Engineer: The site on the terminase small subunit mixes greasy leucines, methionines and aromatic rings with charged side chains. How can a helical minibinder cover the first while accommodating the second?

Target: MTEKEIKEEEQRITNLNEYYLELFCPPDEDNEGRKEFDKMKGLILNLARCEAGLEQLHEALQESGGIVLRHPRNPQLLKANPLNAEIVKQRAQMVNIMQMLERHLGSNADYEEDELNEFM

Starting binder: MREKARKAAKTLLRLSRRFAKRRERIAERRGNSEKKAEIGRRSISFFIRHAIDAIETLRIEERS

The predicted pose of the binder on its target:
């Protein structure tokens, strides 16, 4: 990765980490929520890193020619882009972290996912 | 394989909407940050793209 790409990823990680910290941070007066939030901080940072990394992998996939690659010297030779396998692995990790964070929220009386469920 | 890809896509979309709903509650309670709203919109769009890509990868494999 270039120096510019490394700096951009670091900034994205910082922005996402701050976003998720605010997303999960309880009200000031909720001391029990504060204890649970402290347990989540590591997961939140890992989620931010994983999401930023997946964005970089997706950009690299697009720049390298997409899902299927042509050999530069013999375009009849086709192969799967090796970035695909890494994207699938990191996506699974990201979903796992999101599920762990969801469990830390406890009872969720927010908007149910009826519209999404109907669509699915 | 088809069922597994559909479950992964459904899970990702469910989680993204749950996080988006929580963001709305934060905005109502603490006020809206345009920077945070933009970060969240990009993240949700990213999650939707990955759900679509999971399904599309399965369809490509079925054709081969």
């Amino acid at each position: 990765m270039t120096e510019k790409e490394i700096k951009e990823e670091e900034q994205r990680i910082t922005n996402l980490n701050e976003y998720y910290l605010e997303l999960f941070c309880p009200p000031d007066e909720d001391n029990e929520g504060r204890k649970e939030f402290d347990k989540m901080k590591g997961l939140i940072l890992n989620l931010a890193r994983c999401e930023a990394g997946l964005e970089q992998l997706h950009e690299a996939l697009q720049e390298s020619g997409g899902i299927v690659l042509r050999h530069p010297r013999n375009p009849q030779l086709l192969k799967a882009n090796p970035l695909n396998a890494e994207i699938v692995k990191q996506r699974a990790q990201m979903v796992n972290i999101m599920q762990m964070l969801e469990r830390h929220l406890g009872s969720n009386a927010d908007y149910e996912e009826d519209e999404l469920n109907e669509f699915m | 394989m088809r069922e597994k890809a559909r479950k992964a896509a459904k899970t990702l979309l469910r989680l993204s909407r749950r996080f988006a709903k929580r963001r709305e509650r934060i905005a109502e309670r603490r006020g809206n940050s345009e920077k945070k709203a933009e970060i969240g919109r990009r993240s949700i769009s990213f999650f939707i793209r990955h759900a679509i890509d999971a399904i599309e990868t399965l369809r490509i494999e079925e054709r081969s």

Analyst: Each mutant changes the binder and is compared with the baseline, the best design so far. All structures and binding outcomes are computed, not measured.

Engineer: What is your verdict on F19M/I26R/R49V? In the first helix, Phe19 contacts target Tyr20, Leu23, Phe24 and Met98, and Ile26 target Glu22; in the second, Arg49 meets target His58.

Analyst: Very unfavourable; predicted binding plunges. No reliable pose emerges, leaving the cause open.

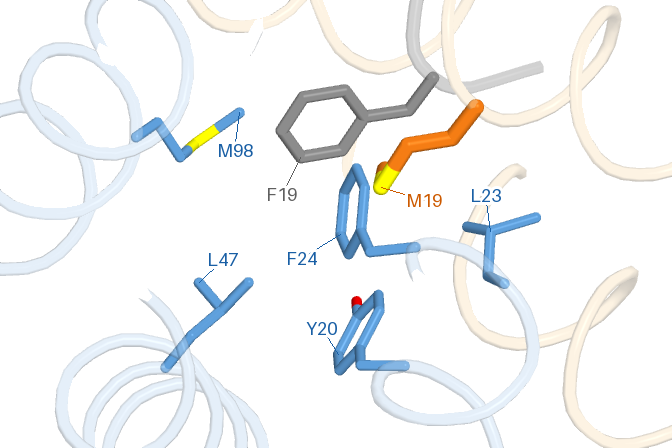
F19M near target Tyr20, Leu23, Phe24 and Met98, with old side chains gray, new ones orange and target residues blue. Throughout, dashed lines are the polar contacts of just the one model drawn; the description keeps to bonds found in a majority of the models.

Engineer: Evaluate R29Y/G40D/F46I. Arg29 has no stable partner, Gly40 grazes target Tyr19, and Phe46 lies against target Glu51, Leu54, Glu55 and Met94.

Analyst: It probably underperforms the baseline. The pose is uncertain, though isoleucine might cover less surface than the ring.

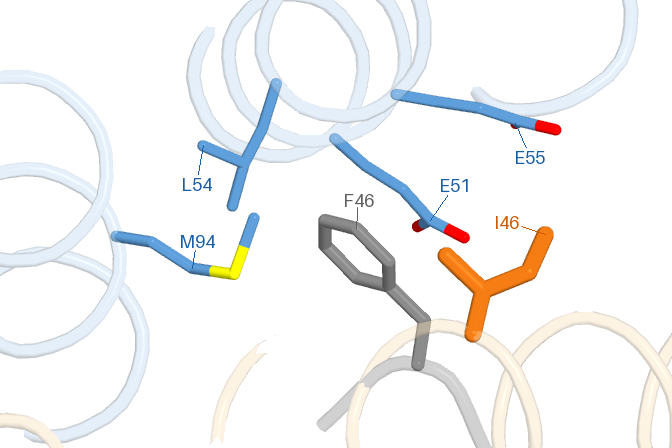
F46I with target Glu51, Leu54, Glu55 and Met94.

Engineer: Does R6I/R17Y/F19M compromise recognition? Besides Phe19, it replaces the unengaged Arg6 and Arg17, which brushes target Glu113 and Leu116.

Analyst: Yes, severely, in a prediction with no trustworthy pose. F19M recurs, making it suspect, but is not isolated.

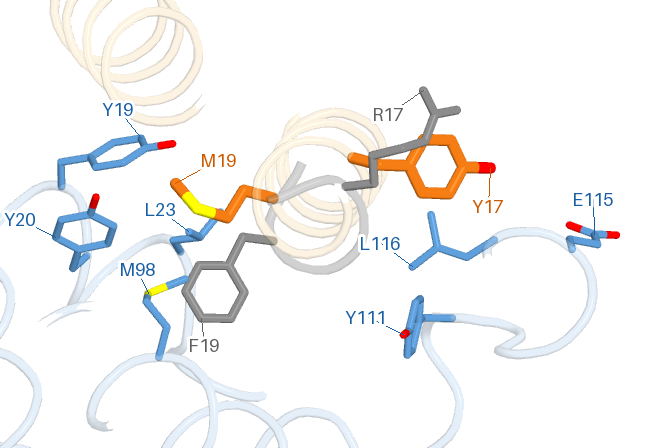
F19M and R17Y with target Tyr20, Leu23, Met98 and Leu116.

Engineer: Claim: H50Q binds better. His50, in the second helix, touches target Leu54 and hydrogen-bonds to target Arg91. Agree?

Analyst: Agree, it is predicted to bind far better and becomes the baseline. Gln50 keeps both contacts and adds a hydrogen bond to target His58. Its flexible amide, both donor and acceptor, probably bridges the two polar partners.

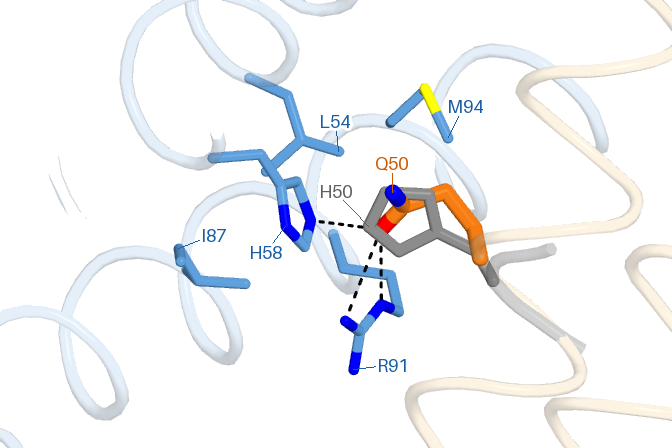
H50Q with target Leu54, His58 and Arg91.

Engineer: Is K36E/E61M harmful or helpful? Lys36 contacts target Glu18 and Tyr19 and salt-bridges target Glu22; Glu61 skims target Asn84.

Analyst: Helpful in the model, so both carry forward. Glu36 loses the bridge, but Met61, ending the second helix, reaches target Ile67 and Ala80. That nonpolar contact may outweigh the loss.

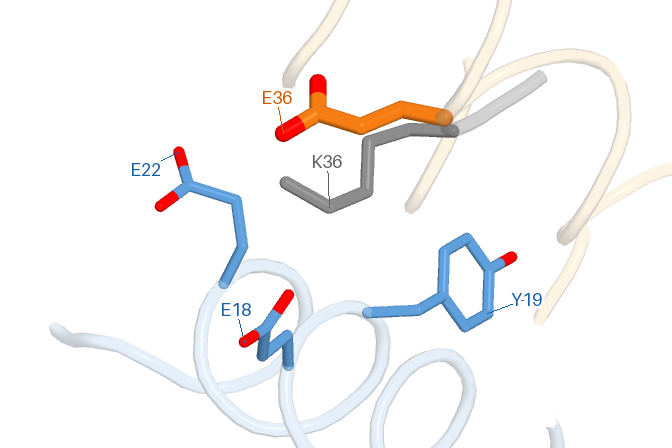
K36E with target Glu18, Tyr19 and Glu22.

Engineer: Does K21R/A54L strengthen binding? Lys21 grazes target Glu115; Ala54 rests against target Arg91.

Analyst: No, predicted binding gets much weaker. Arg21 finds no lasting partner and Leu54 still meets Arg91, while binder Phe19 loses target Tyr20. Leucine might disturb the seating.

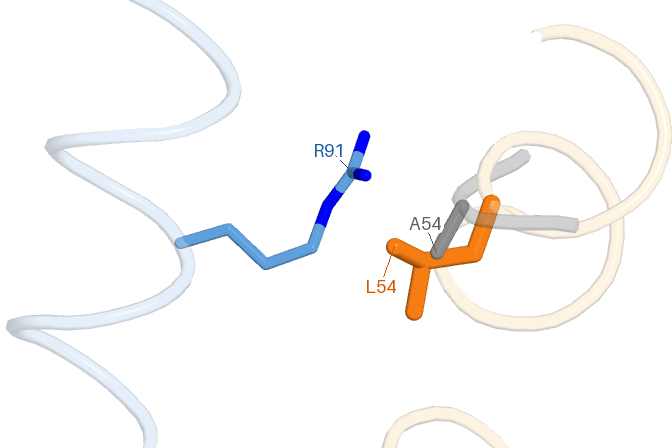
A54L with target Arg91.

Engineer: Your verdict on K35R/S43T? Lys35 brushes target Asn15; Ser43 hydrogen-bonds to target Tyr20 and Glu51.

Analyst: Strongly unfavourable, as modelled. Arg35 gains a salt bridge to target Glu22, but Thr43 makes neither hydrogen bond. Its extra methyl may not fit, though the changes cannot be separated.

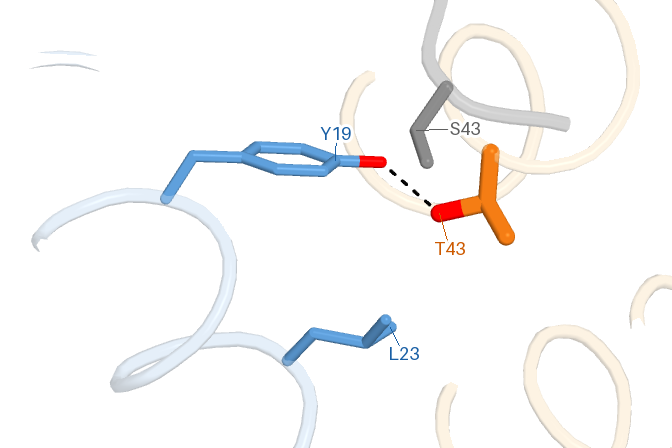
S43T with target Tyr19 and Leu23, the old binder overlaid on the new pose.

Engineer: Evaluate F19V, replacing the ring against target Tyr20, Phe24 and Met98.

Analyst: It probably underperforms this baseline by far. Val19 reaches only target Leu23, and binder Leu15, Phe46 and Phe47 each lose a contact, suggesting that this design leans on the ring.

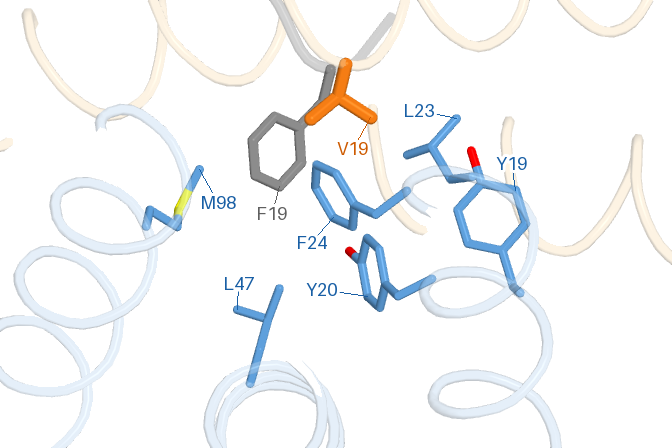
F19V with target Tyr20, Leu23, Phe24 and Met98.

Engineer: Does R22N/N32M/E36K compromise recognition? Arg22 hydrogen-bonds to the target's Leu23 backbone and contacts its Leu23, Phe24 and Leu105. Loop residue Asn32 is unengaged; Glu36 skims target Tyr19 and Glu22.

Analyst: No, predicted recognition improves, and this becomes the baseline. Asn22 keeps the backbone bond, Met32 covers target Tyr19, and Lys36 restores the bridge to target Glu22. Added packing and complementary charge may both contribute.

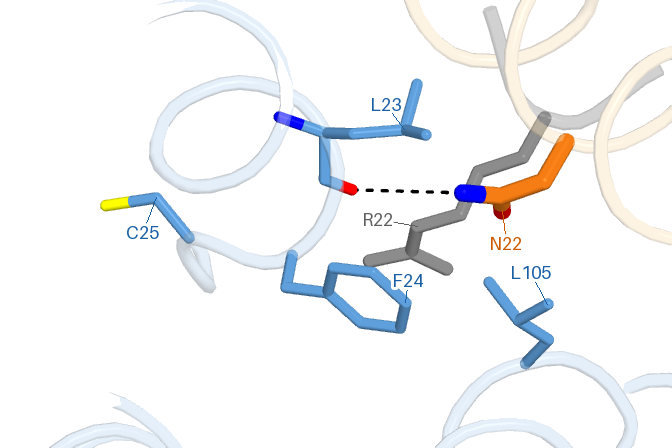
R22N with target Leu23, Phe24 and Leu105.

Engineer: Claim: R18I/F19V/R23N binds better. Arg18 salt-bridges target Glu102, Phe19 now also reaches target Leu47 and Leu105, and Arg23 lies on target Tyr19.

Analyst: Disagree; it is predicted to bind far worse. The pose shifts: Ile18 meets target Phe24 and Met98, Val19 target Tyr19 and Leu23, and Asn23 hydrogen-bonds to that tyrosine. Losing the bridge may unmoor the helix.

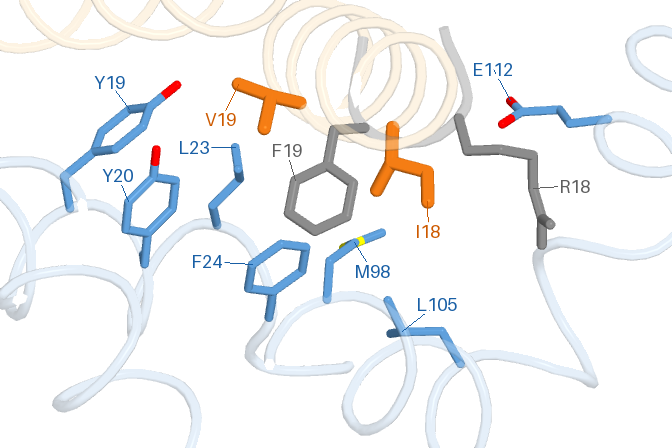
F19V and R18I with target Tyr19, Leu23, Phe24 and Met98.

Engineer: Is L15F/R23N/E24R harmful or helpful? Leu15 contacts target Met98, Gln99 and Glu102, Arg23 target Tyr19, and Glu24 nothing consistently.

Analyst: Very harmful, by prediction. Asn23 again bonds to Tyr19 and Arg24 stays free. Phe15 reaches target Leu47 and Leu101, while binder Phe19 loses target Leu47 and Met98, suggesting competing rings.

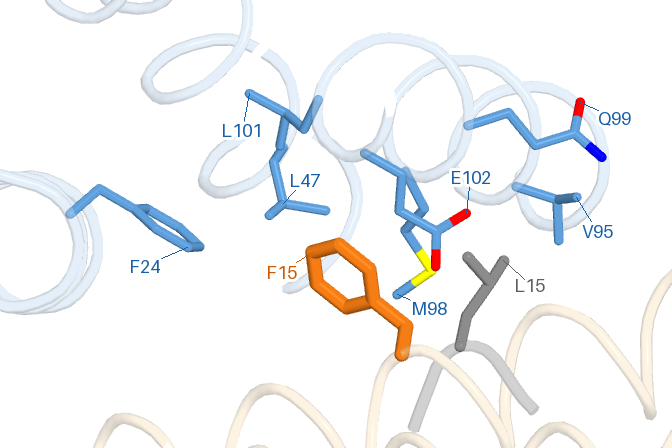
L15F with target Leu47, Met98, Leu101 and Glu102.

Engineer: Does K21R alone strengthen binding? Lys21 currently has no regular partner.

Analyst: No, computed binding stays about the same, and Arg21 is equally unengaged. That points to A54L in the earlier pair, although the baseline differs.

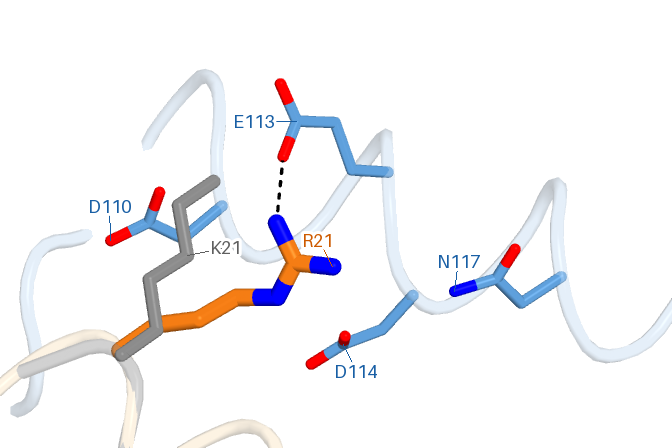
K21R with target Asp110, Glu113, Asp114 and Asn117.

Engineer: Your verdict on L15F alone, at the leucine against target Met98, Gln99 and Glu102?

Analyst: Very unfavourable; predicted binding drops sharply. Phe15 again takes up target Leu47 as binder Phe19 loses it and Met98. This change suffices, probably by crowding its neighbour.

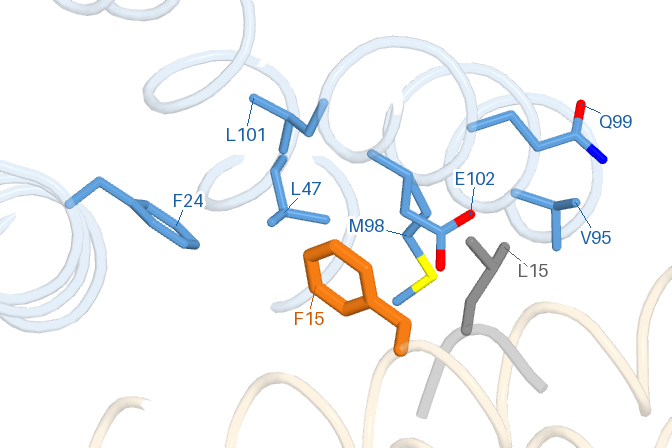
L15F with target Leu47, Met98, Gln99 and Leu101.

Engineer: Evaluate R18I/R41F. Arg18 pairs with target Glu102; Arg41 has no stable contact.

Analyst: It probably falls far below the baseline. Phe41 stays free, while Ile18 meets target Leu105 and Ala109 in a shifted pose. Both mutants containing R18I move, suggesting that the salt bridge positions the helix.

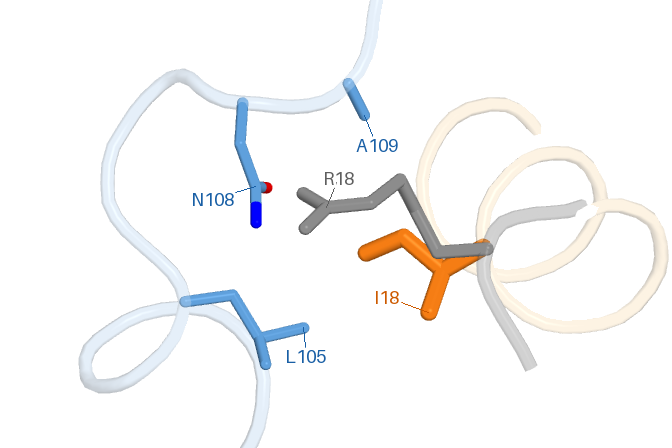
R18I with target Leu105, Asn108 and Ala109, the old binder overlaid on the new pose.

Engineer: Does F47M/Q50Y compromise recognition? Phe47 contacts target Glu51, Met94 and Met98; Gln50 bonds to target His58 and Arg91.

Analyst: Yes, predicted recognition suffers badly. Met47 loses Glu51; Tyr50 adds target Ile87 but makes neither hydrogen bond. Extra packing seems a poor substitute, though either change could be responsible.

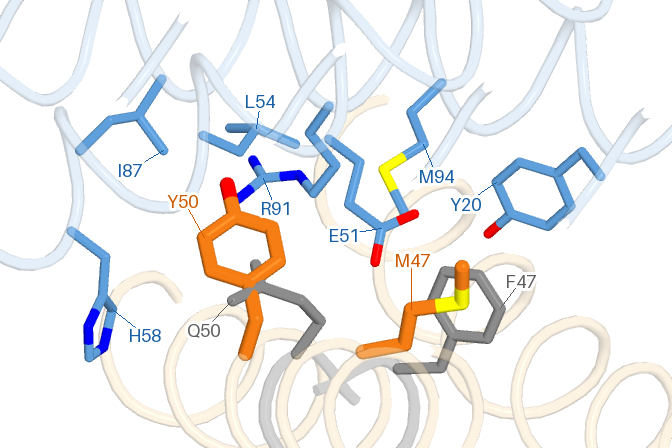
Q50Y and F47M with target Glu51, His58, Ile87, Arg91 and Met94.

Engineer: Claim: N22Q/M32F/A54Q binds better. Asn22 bonds to the target's Leu23 backbone, Met32 covers target Tyr19, and Ala54 meets target Arg91.

Analyst: Disagree; predicted binding is about equal, so the baseline stays. All those interactions survive the replacements. Since glutamine is accommodated at binder position 54, size alone would not explain the leucine result.

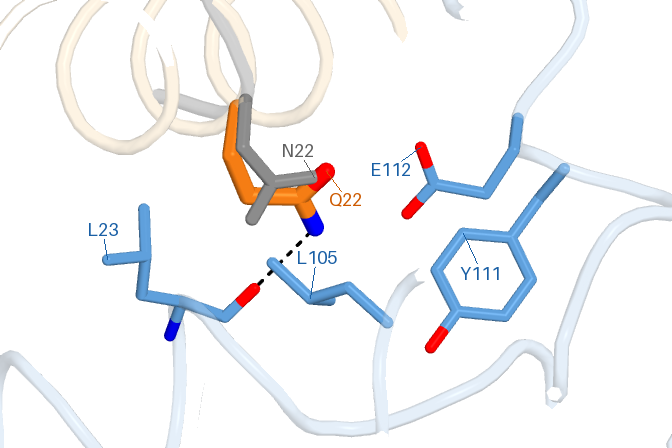
N22Q with target Leu23 and Leu105.

Engineer: Is F19V alone harmful or helpful on this baseline? Phe19 touches target Tyr20, Phe24, Leu47, Met98 and Leu105.

Analyst: Neither; it is modelled as roughly neutral and is not kept. Val19 retains only Met98, so the contacts leave this unexplained. Perhaps the changes adopted since make the ring less necessary. The R18I/F19V/R23N loss therefore seems to need its other changes.

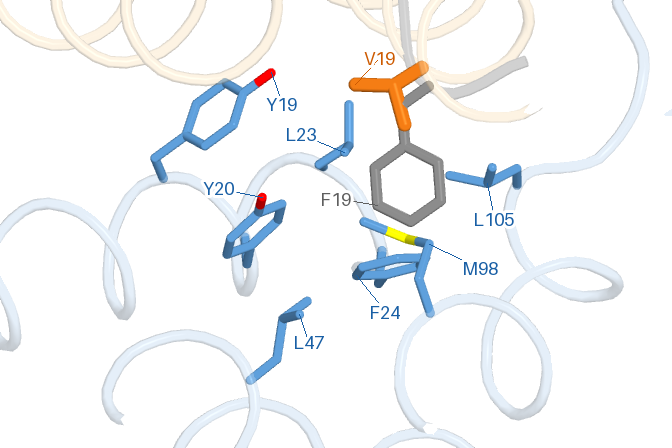
F19V with target Tyr20, Phe24, Leu47, Met98 and Leu105.

Engineer: Does E24R strengthen binding? Glu24, in the first helix, has no steady partner.

Analyst: No, predicted binding is essentially unchanged. Arg24 also stays clear of the target, which probably makes its charge unimportant.

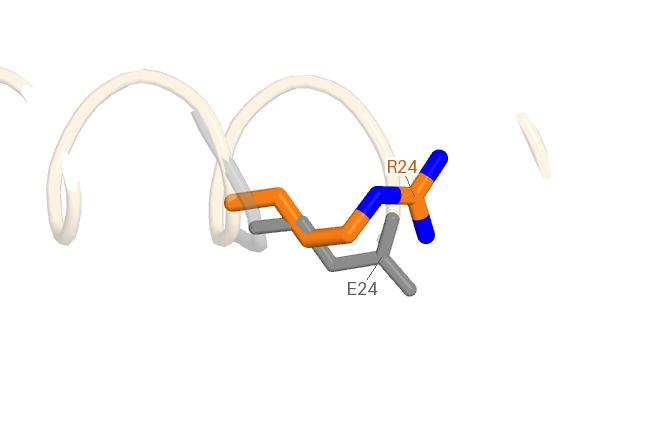
E24R, with no target residue close enough to draw.

Engineer: Your verdict on M32N/F47L/A54F? Met32 covers target Tyr19, Phe47 touches target Glu51, Met94 and Met98, and Ala54 target Arg91.

Analyst: Strongly unfavourable; expected binding falls steeply. Asn32 lets go of Tyr19, Leu47 loses Glu51, and Phe54 stays against Arg91. Lost packing or greasy bulk beside that charge could each contribute.

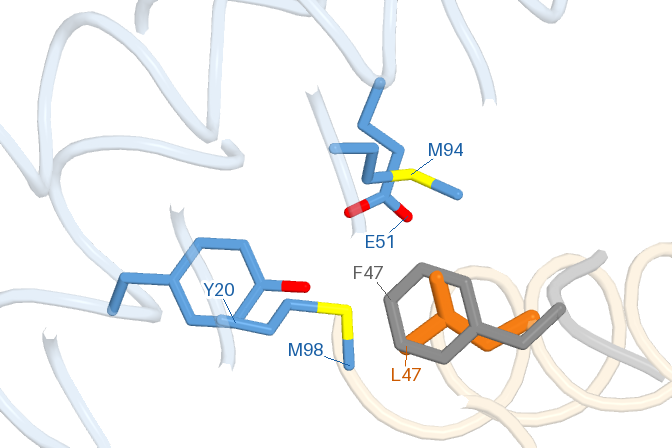
F47L with target Tyr20, Glu51, Met94 and Met98.

Engineer: Which design is best overall?

Analyst: The one carrying R22N/N32M/H50Q/E61M, with Lys36 restored. It has a confident modelled interface and is predicted to bind far better than the start.

Final binder: MREKARKAAKTLLRLSRRFAKNRERIAERRGMSEKKAEIGRRSISFFIRQAIDAIETLRIMERS

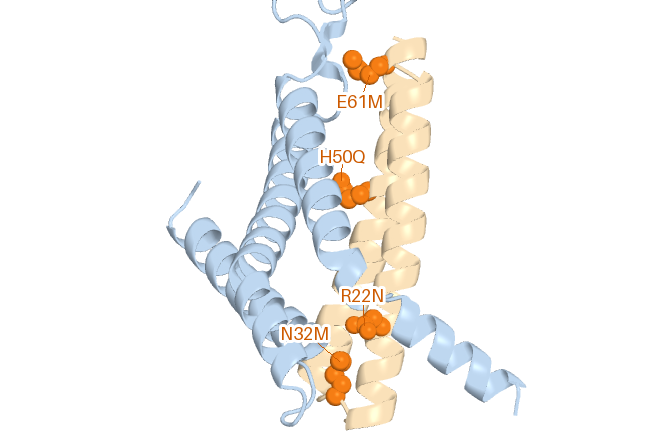
The final complex, target pale blue and binder pale orange, with side chains differing from the start as orange spheres.

Engineer: What does this target want from a binder?

Analyst: The predictions favour a fitted nonpolar core around target Met98: binder Leu15, Phe47 and Phe19, although the need for that last ring depends on context. Binder Phe46 extends the packing to target Leu54. Around this core they favour specific polar partners: Gln50 for target His58 and Arg91, the clearest single gain, Ser43 for target Tyr20 and Glu51, Arg18 for target Glu102, and a hydrogen-bond donor at position 22 for the target's Leu23 backbone. Met32 and Met61 add peripheral packing and Lys36 a salt bridge, each adopted only alongside other changes.

They disfavour phenylalanine at binder position 15. On evidence from combined changes, they also argue against losing the charge at 18 or the rings at 46 and 47, and against threonine at 43, tyrosine at 50 and large hydrophobic side chains at 54.